Design of a nanobody against bacterial DNA polymerase subunit beta

The target was DNA polymerase subunit beta from Bacteria, in a sequence that may represent one domain of the protein. The binder was a nanobody of 126 residues, which meets its target through three variable loops, CDR1, CDR2 and CDR3. Residues are numbered sequentially along each chain as shown. Structures and outcomes alike were computed with a structure prediction model; nothing was measured.

Target sequence: MRAYIWDIPIPQQRVRDFCQRWKIAELSLFGSVLREDFGPDSDVDVLVTFSNDAQWSLYEWVEMIAELREIFGRDVDLLSRQSLRNPFRRHEILKTRETLYAA
Starting binder sequence: QVQLQESGGGLVQAGGSLTLSCAVSGLTFSDYGMGWFRQAPGKEREFVAAIRSSGSRTYYTDSVKGRFTISRDNAKNTVFLQMNSLKPEDTAVYYCAAGVSIWFLIDSDNPGLLYWGQGTQVTVSS

Predicted complex (target, then binder):
């Protein structure tokens, strides 16, 4: 697992603990954080795959995103693989992602 | 309690312009992506435009690209949709929406993950 993506430190233990608590089987980064167009105002795009028994309401999504913001020290936009419906966007994200955690 | 209140709708001639506004309360506005959807009579609600919480990136459906501009003022908790070169096919009820992730606005089929406004009617006459 990378220690940094651009100037964002990756606290590996915090990521692992987060994924275990939220029943996340895989956590990946995608989008501009992996490219040269990432800047000081860019959000970190995070893709998660939940375990089959995870069912989270909007309240839990707000909590997950708040925790991820603390972990990465930046704004985060969180996407679930299970809710990703556009097939062209799905293909591009899955092809280009950088995985930080896998169960 | 979260409230989204649209304003600025009305009747306009084809080729004209309107600015929609959406005032938001009851949430930390700077943590939310904002978007506009529209629903014409007898049709499904469709995505129009979205803007990330920071304002750093915008998204548009193809049919409005180059004519509509989404913007936000985080100090005033307000999102805007500037609509130029209006066409009769833009006639719809326009809804403001808030999502804690931009992905709820632009790549989600679950409207229950969004906060919604009540809608404002835009009518474009030929």
């Amino acid at each position: 697992m990378r220690a940094y993506i651009w100037d964002i430190p990756i606290p590996q233990q915090r990521v692992r603990d987060f994924c275990q608590r939220w029943k996340i089987a895989e956590l990946s980064l995608f989008g501009s954080v992996l490219r040269e167009d990432f800047g000081p105002d860019s959000d970190v795009d995070v893709l998660v795959t939940f375990s089959n028994d995870a069912q989270w309401s909007l309240y839990e999504w707000v909590e997950m995103i708040a925790e991820l913001r603390e972990i990465f020290g930046r704004d985060v936009d969180l996407l679930s693989r299970q809710s990703l419906r556009n097939p062209f966007r799905r293909h591009e994200i899955l092809k280009t992602r950088e995985t930080l955690y896998a169960a | 309690q979260v409230q989204l209140q649209e304003s600025g709708g009305g009747l306009v001639q084809a080729g004209g312009s309107l600015t929609l506004s959406c005032a938001v309360s009851g949430l930390t506005f700077s943590d939310y992506g904002m978007g506009w959807f529209r629903q014409a009579p007898g049709k499904e609600r469709e995505f129009v435009a979205a803007i990330r919480s920071s304002g750093s990136r915008t998204y548009y459906t193809d049919s409005v690209k180059g004519r509509f501009t989404i913007s936000r003022d985080n100090a005033k908790n307000t999102v805007f949709l500037q609509m130029n070169s209006l066409k009769p096919e833009d006639t719809a009820v326009y809804y403001c929406a808030a999502g804690v992730s931009i992905w709820f606005l632009i790549d989600s089929d679950n409207p229950g993950l969004l906060y919604w406004g009540q809608g404002t009617q835009v009518t474009v006459s030929s």

In the starting model, the binder sat across a patch of the target with two characters. One part was a nonpolar helical surface containing L58, W61, V62 and I65. The other was a charged region, with acidic D43, D45 and D77 on one side and basic R85 and R89 on the other. CDR3 of the binder supplied most of the contacts. Its V100 lay against the target's V62 and I65, F104 against W61, and L113 and Y115 against L58. The backbone of I102 hydrogen-bonded to D77, the side chain of S101 hydrogen-bonded to the backbone of L78, and W103 reached F30, D45, D77, L79 and R89. Binder D107 and D109 formed salt bridges with target R89 and R85. From CDR2, R52 paired with D43, D45 and D77, while R57 lay near the target's R35, a residue of like charge. From CDR1, D31 paired with R69. In each round below, replacements were made in the current lead, which at first was this starting design.

Round 1 examined I to R at position 102, in CDR3. Predicted binding to the target was greatly diminished by it, and the lead stayed as it was. I102 had packed against target D77 and hydrogen-bonded to it through its backbone. With R102 the model settled on no reliable placement, so no new contacts can be read. A long, charged side chain probably could not take the place of a compact nonpolar one, even beside an acidic residue.

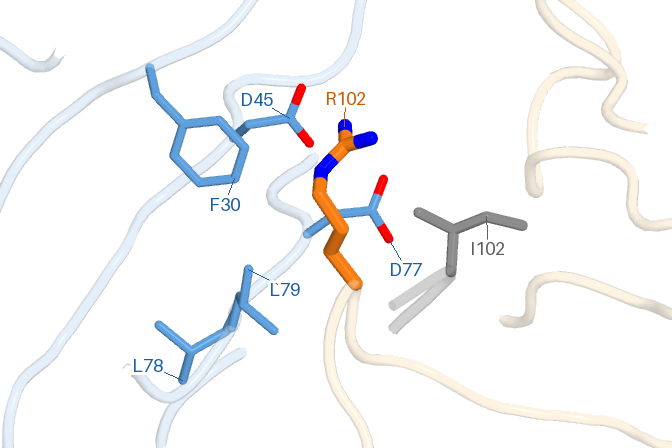
I to R at position 102, with the variant laid onto the earlier pose; the old side chain is gray, the new one orange, and target residues F30, D45, D77, L78 and L79 are blue. Each close-up shows one of several predicted models, with close polar atoms joined by dashes; some don't hold up in repeat predictions, and the text doesn't count them.

Round 2 took F to L at position 104, in CDR3. The resulting binder was likely tighter than the current lead, and L104 was carried forward. F104 had lain against target W61, and L104 kept that contact. Nearby, binder V100 also came to rest on W61, and S101 packed against D77 and L78. The smaller nonpolar side chain may have let the neighboring residues settle closer.

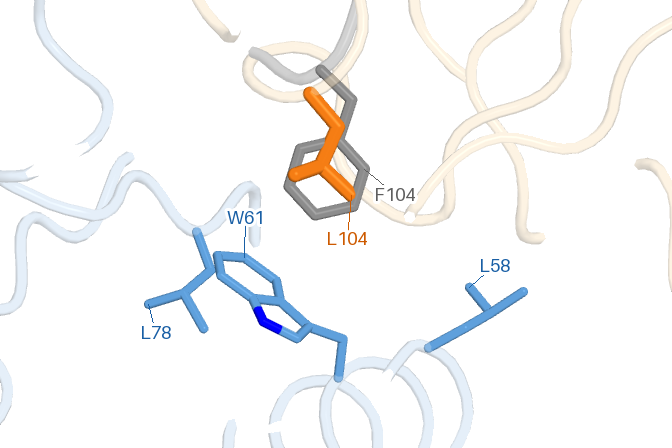
F to L at position 104, with target residues L58, W61 and L78.

Round 3 concerned S to G at position 108, in CDR3. The variant showed poorer predicted binding, and the lead was retained. Neither S108 nor G108 held a steady contact with the target, but contacts changed elsewhere. Binder S54 and S56 gained hydrogen bonds to target D43, and S101 gained one to D77. In exchange, R52 lost its salt bridge with D77, and V100 lost its packing on V62 and I65. Glycine is more flexible than serine, so a looser loop is one plausible cause.

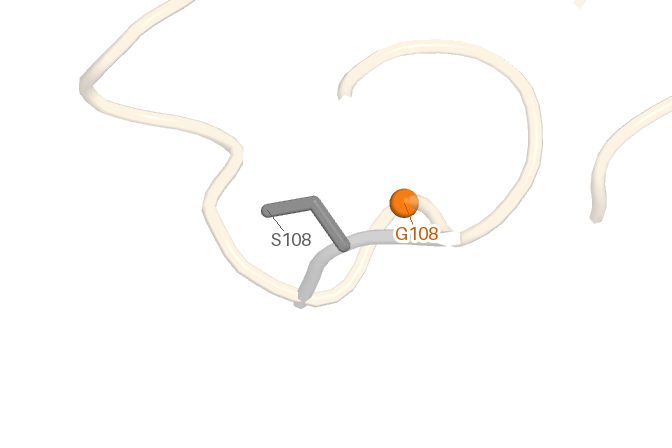
S to G at position 108, with the old binder laid onto the new pose; no target residue is close enough to be drawn.

Round 4 placed H instead of W at position 103, in CDR3. Should the binder carry this replacement, its affinity for the target would be expected to fall steeply; W103 therefore stayed. The tryptophan had packed against target F30, D45, D77, L78, L79 and R89, and hydrogen-bonded to D45. H103 kept the hydrogen bond but packed only on F30, D77 and L79. A new backbone hydrogen bond between binder D107 and target R85 did not make up the difference. The smaller ring probably covered too little of the surface.

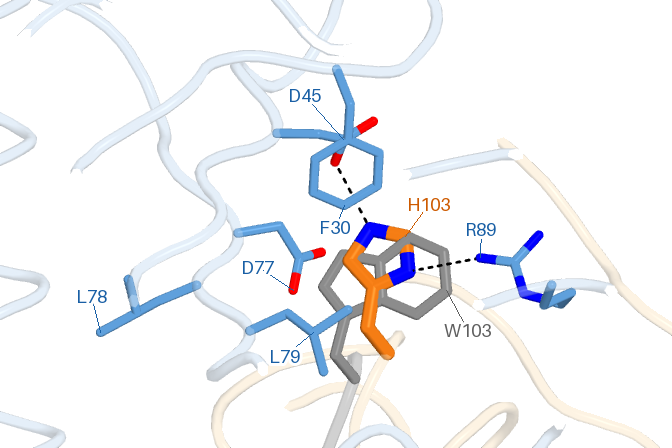
W to H at position 103, with target residues F30, D45, D77, L78, L79 and R89.

Round 5 combined I to L at position 106 with L to T at position 113, both in CDR3. With the two made together, binding to the target was likely to be poorer, and neither was kept. I106 had only grazed target R89, whereas L106 hydrogen-bonded to it through its backbone. L113 had packed on S57, L58 and W61, and T113 held none of these. The whole pose also shifted: R52 lost its pairing with D77 and V100 its packing on V62 and I65, while S54 and S56 gained hydrogen bonds to D43, and S101 one to D77. The loss of nonpolar contact at position 113 may have contributed, but the pair was not separated.

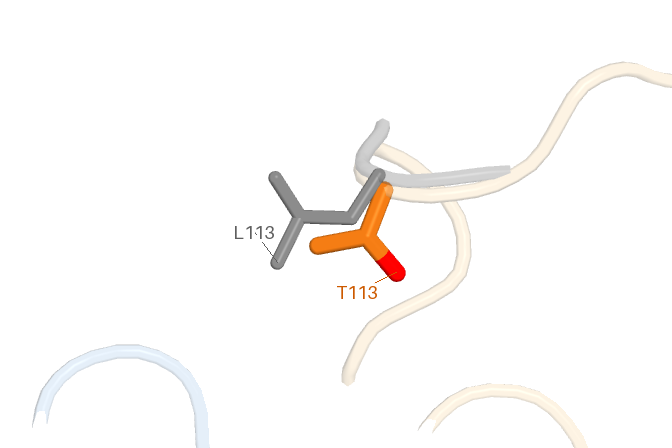
L to T at position 113, with the old binder laid onto the new pose; no target residue is close enough to be drawn.

Round 6 joined D to Q at position 107 with L to F at position 113, again in CDR3. With both in place, predicted binding fell sharply, and the lead did not change. D107 had packed on target R89 and formed a salt bridge with it; L113 had packed on S57, L58 and W61. No dependable pose emerged for the variant. Glutamine carries no charge and cannot form that salt bridge, which may be part of the reason, though the round could not apportion the loss between the two.

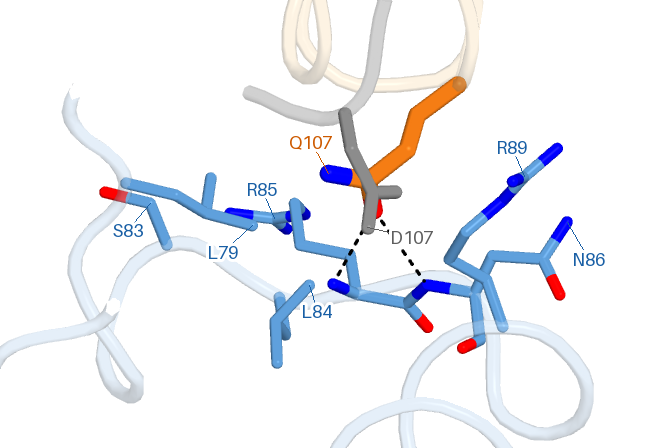
D to Q at position 107, with target residues L79, S83, L84, R85, N86 and R89.

Round 7 returned to position 102 with I to H. Predicted binding to the target was greatly diminished by it, and I102 remained. The isoleucine's packing on D77 and its backbone hydrogen bond to that residue could not be traced in the variant, whose placement was unreliable. As with arginine, a polar side chain seems a poor substitute for a nonpolar one here.

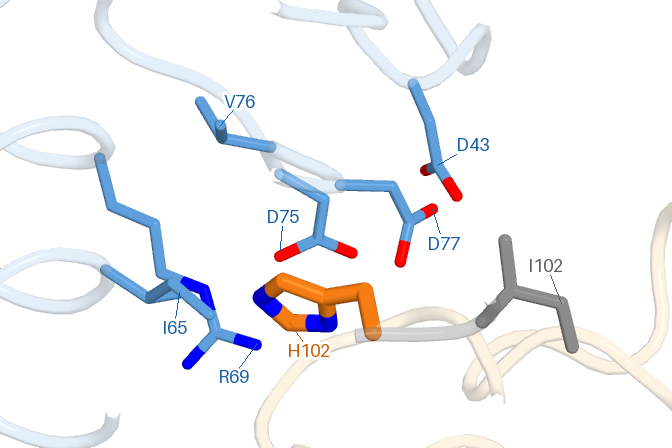
I to H at position 102, with the variant laid onto the earlier pose and target residues D43, I65, R69, D75, V76 and D77.

Round 8 put K at the same position, I to K at 102. This binder was likely much looser than the current lead, which was left unaltered. Once more the model gave no trustworthy pose, and the contacts of I102 with target D77 had no visible replacement. Lysine's positive charge might have been expected to suit acidic D77, but the attraction evidently did not offset the loss of the nonpolar side chain.

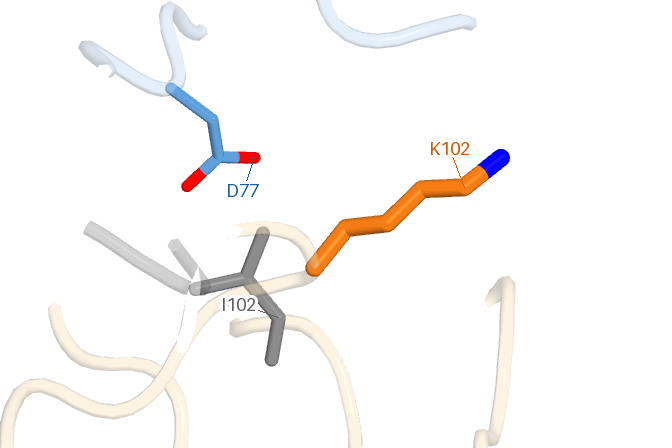
I to K at position 102, with the variant laid onto the earlier pose and target residue D77.

Round 9 paired R to K at position 52, in CDR2, with L to Y at position 113, in CDR3. The variant showed poorer predicted binding, and both original residues were retained. K52 kept the salt bridges with target D43, D45 and D77. Y113 kept the packing on S57, L58 and W61 and added a hydrogen bond to the backbone of W56. Elsewhere, V100 lost its contact with W61. That single loss hardly accounts for the result, and the two replacements were not tested apart.

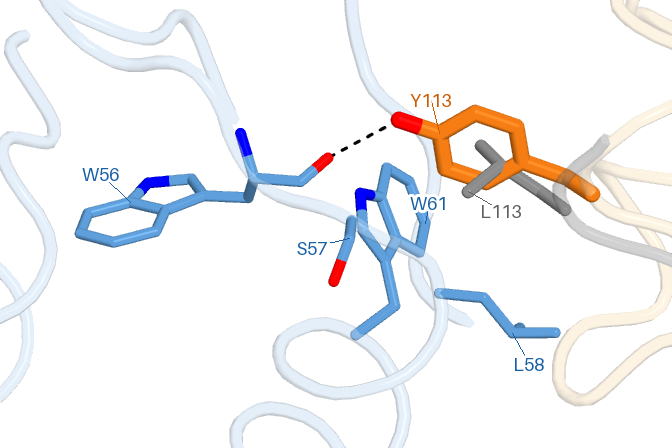
L to Y at position 113, with target residues W56, S57, L58 and W61.

Round 10 made D to M at position 107. Should the binder carry it, its affinity for the target would be expected to fall steeply, so D107 was kept. The aspartate's salt bridge with target R89 is impossible for methionine, which has no charge, and the variant had no reliable pose. Losing the negative charge opposite an arginine is the likeliest explanation.

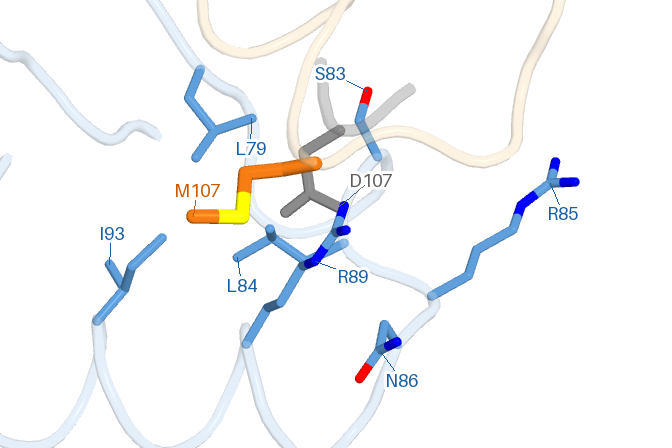
D to M at position 107, with target residues L79, S83, L84, R85, N86, R89 and I93.

Round 11 made I to E at position 106. Binding to the target was likely to be far poorer, and the lead stood. I106 had made only slight contact with target R89. Glutamate could in principle attract that arginine, yet no credible placement was found. The new charge sat next in sequence to the binder's own acidic D107, and repulsion between them may have disturbed the loop.

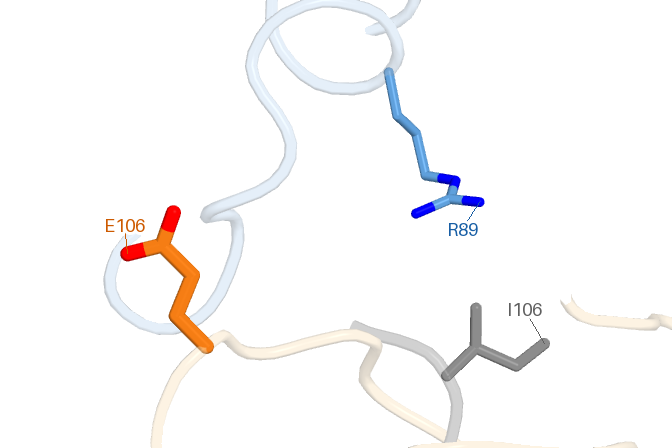
I to E at position 106, with the variant laid onto the earlier pose and target residue R89.

Round 12 made N to D at position 110, in CDR3. With this replacement in place, predicted binding fell, and N110 was retained. Neither residue held a steady contact with the target, and no other contact changed notably. The contacts therefore offer no explanation.

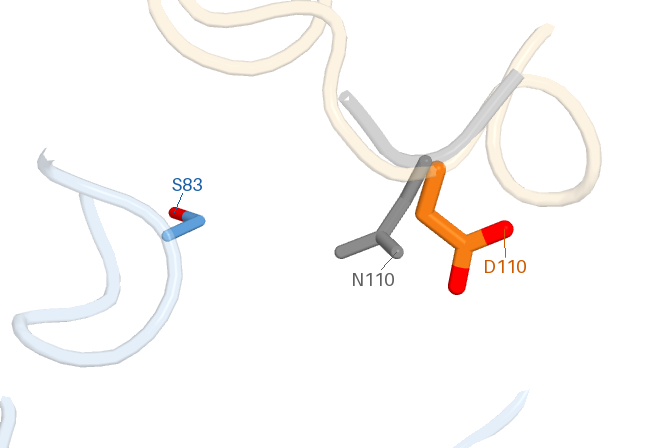
N to D at position 110, with target residue S83.

Round 13 examined S to R at position 101, in CDR3. Predicted binding to the target was greatly diminished by it, and S101 stayed. The serine had packed on target D77 and L78, and its side chain had hydrogen-bonded to the backbone of L78. With R101 the pose could not be trusted. Arginine is much larger, and probably did not fit where serine had lain close to the target.

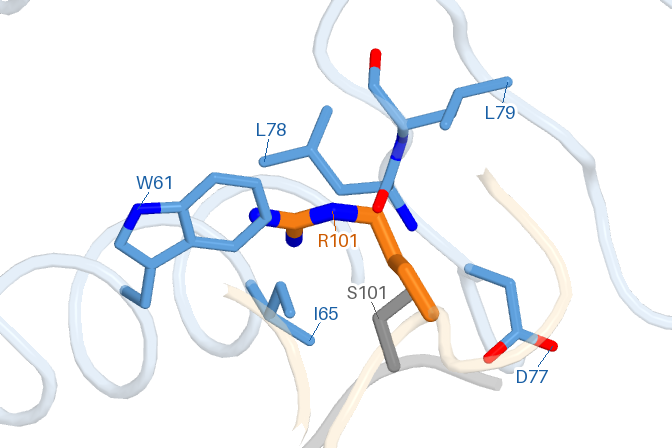
S to R at position 101, with the variant laid onto the earlier pose and target residues W61, I65, D77, L78 and L79.

Round 14 combined I to K at position 102 with L to V at position 113. This binder was likely much looser than the current lead, which was again kept. The contacts of I102 with D77, and of L113 with S57, L58 and W61, could not be followed into a reliable pose. Since K102 alone had brought the same result in round 8, it could account for this one, and V113 remains unjudged.

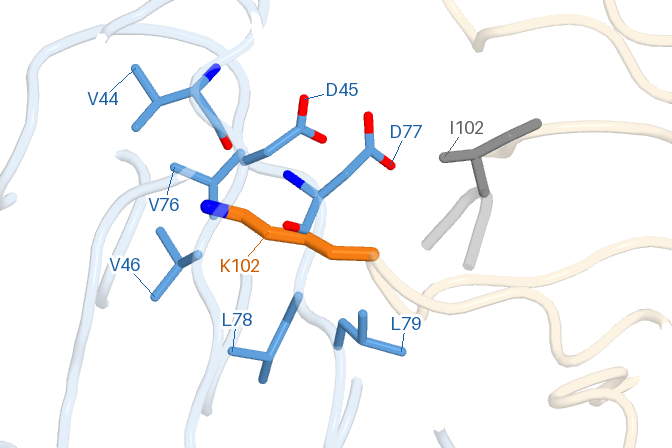
I to K at position 102, with the variant laid onto the earlier pose and target residues V44, D45, V46, V76, D77, L78 and L79.

Round 15 made Y to E at position 32, in CDR1. The variant showed much poorer predicted binding, and Y32 was kept. The tyrosine had only brushed target V62; E32 held no steady contact, and V100 lost its packing on W61. A charged side chain is a poor partner for nonpolar V62, though so large a fall from so slight a contact is only partly explained.

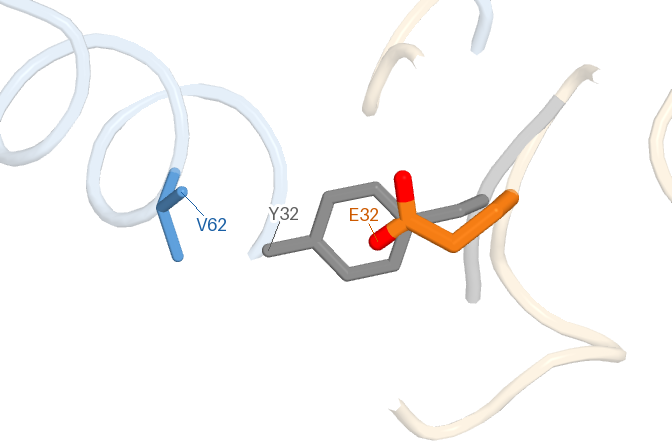
Y to E at position 32, with target residue V62.

Round 16 made Y to V at position 115, in CDR3. Should the binder carry it, its affinity for the target would be expected to fall, and Y115 was retained. The tyrosine had packed on target L58, which V115 scarcely reached. V100 also lost its contact with V62, while the side chain of D107 gained a hydrogen bond to the backbone of R85. Valine is smaller, and probably covered L58 less well.

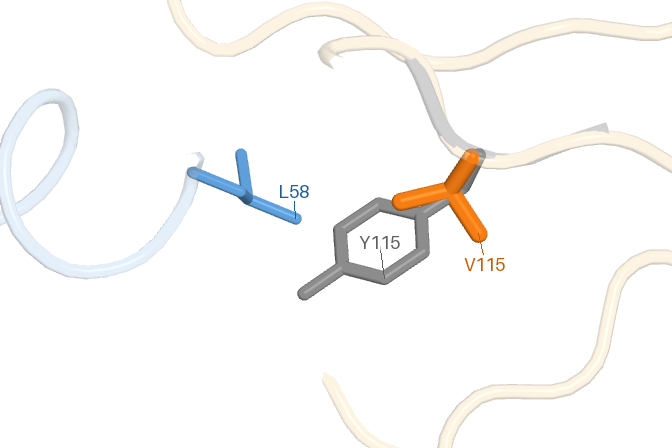
Y to V at position 115, with target residue L58.

Round 17 made V to A at position 100, in CDR3. Binding to the target was likely to be better, and A100 joined L104 in the lead. V100 had packed on target W61, V62 and I65, whereas A100 kept only V62. Fewer contacts do not explain a gain; relief of crowding by the smaller side chain is possible, but was not shown.

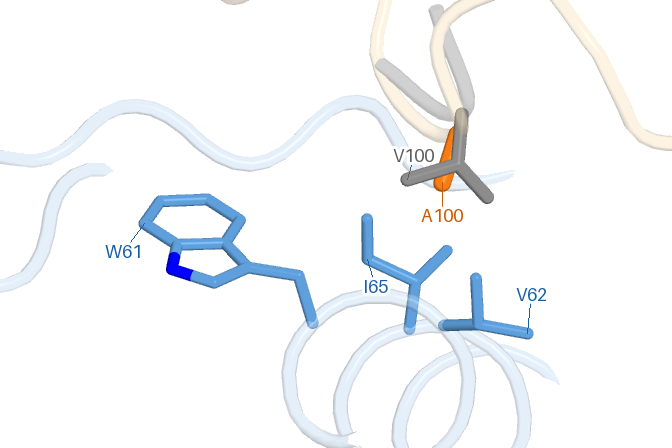
V to A at position 100, with target residues W61, V62 and I65.

Round 18 combined R to S at position 57, in CDR2, with D to E at position 107. With both in place, predicted binding rose, and both were carried forward. Neither R57 nor S57 held a steady contact with the target. D107 had packed on R89 and formed a salt bridge with it. E107 kept both, packed also on L79 and L84, and hydrogen-bonded through its side chain to the backbone of R85 and N86. Glutamate has the same charge on a longer side chain, which may explain its wider reach, but the gain cannot be assigned to either replacement alone.

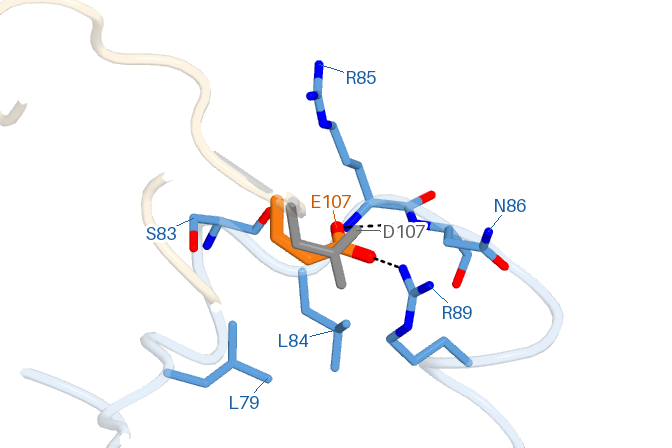
D to E at position 107, with target residues L79, S83, L84, R85, N86 and R89.

The best design of the series was therefore the one carrying S57, A100, L104 and E107. Its predicted binding was far better than that of the starting design, and its modelled interface was confident.

Final binder sequence: QVQLQESGGGLVQAGGSLTLSCAVSGLTFSDYGMGWFRQAPGKEREFVAAIRSSGSSTYYTDSVKGRFTISRDNAKNTVFLQMNSLKPEDTAVYYCAAGASIWLLIESDNPGLLYWGQGTQVTVSS

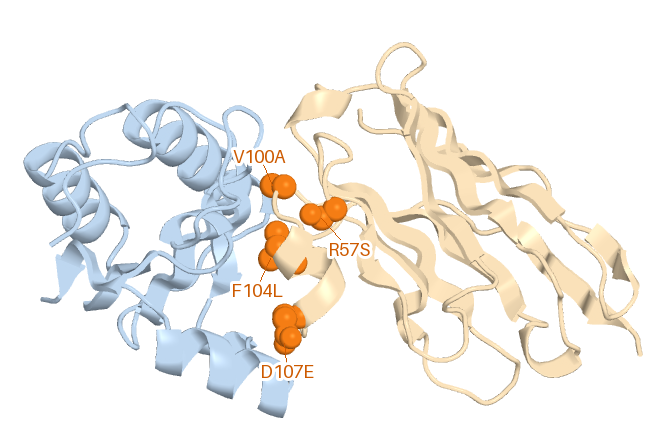
The whole final complex, with the target in pale blue, the binder in pale orange, and the side chains that differ from the start as orange spheres.

Taken together, the predictions favor a binder whose CDR3 carries most of the interface. Position 102 needs a nonpolar side chain beside D77: isoleucine held, while arginine, histidine and lysine all failed to give a reliable pose. Position 103 favors tryptophan, whose broad aromatic surface histidine could not match. Position 101 favors small serine over bulky arginine. Against the nonpolar helix, leucine was preferred to phenylalanine at 104 and alanine to valine at 100, so more bulk was not an advantage there. Tyrosine was favored at 115, over L58, and at 32, near V62.

Position 107 calls for an acidic side chain facing R89. Uncharged methionine was strongly disfavored, as was glutamine when paired with F113; glutamate appears at least as suitable as aspartate, although it arrived together with S57. Arginine at 52 matched the acidic cluster of D43, D45 and D77, and lysine kept the same pairings, but was tried only alongside Y113. Leucine at 113 is best retained, with some doubt, because each alternative there was tested with a second replacement. Changes to be wary of are charge at position 106, where glutamate fared badly, and substitutions at 108 and 110, which lowered predicted binding even though neither residue held a steady contact with the target.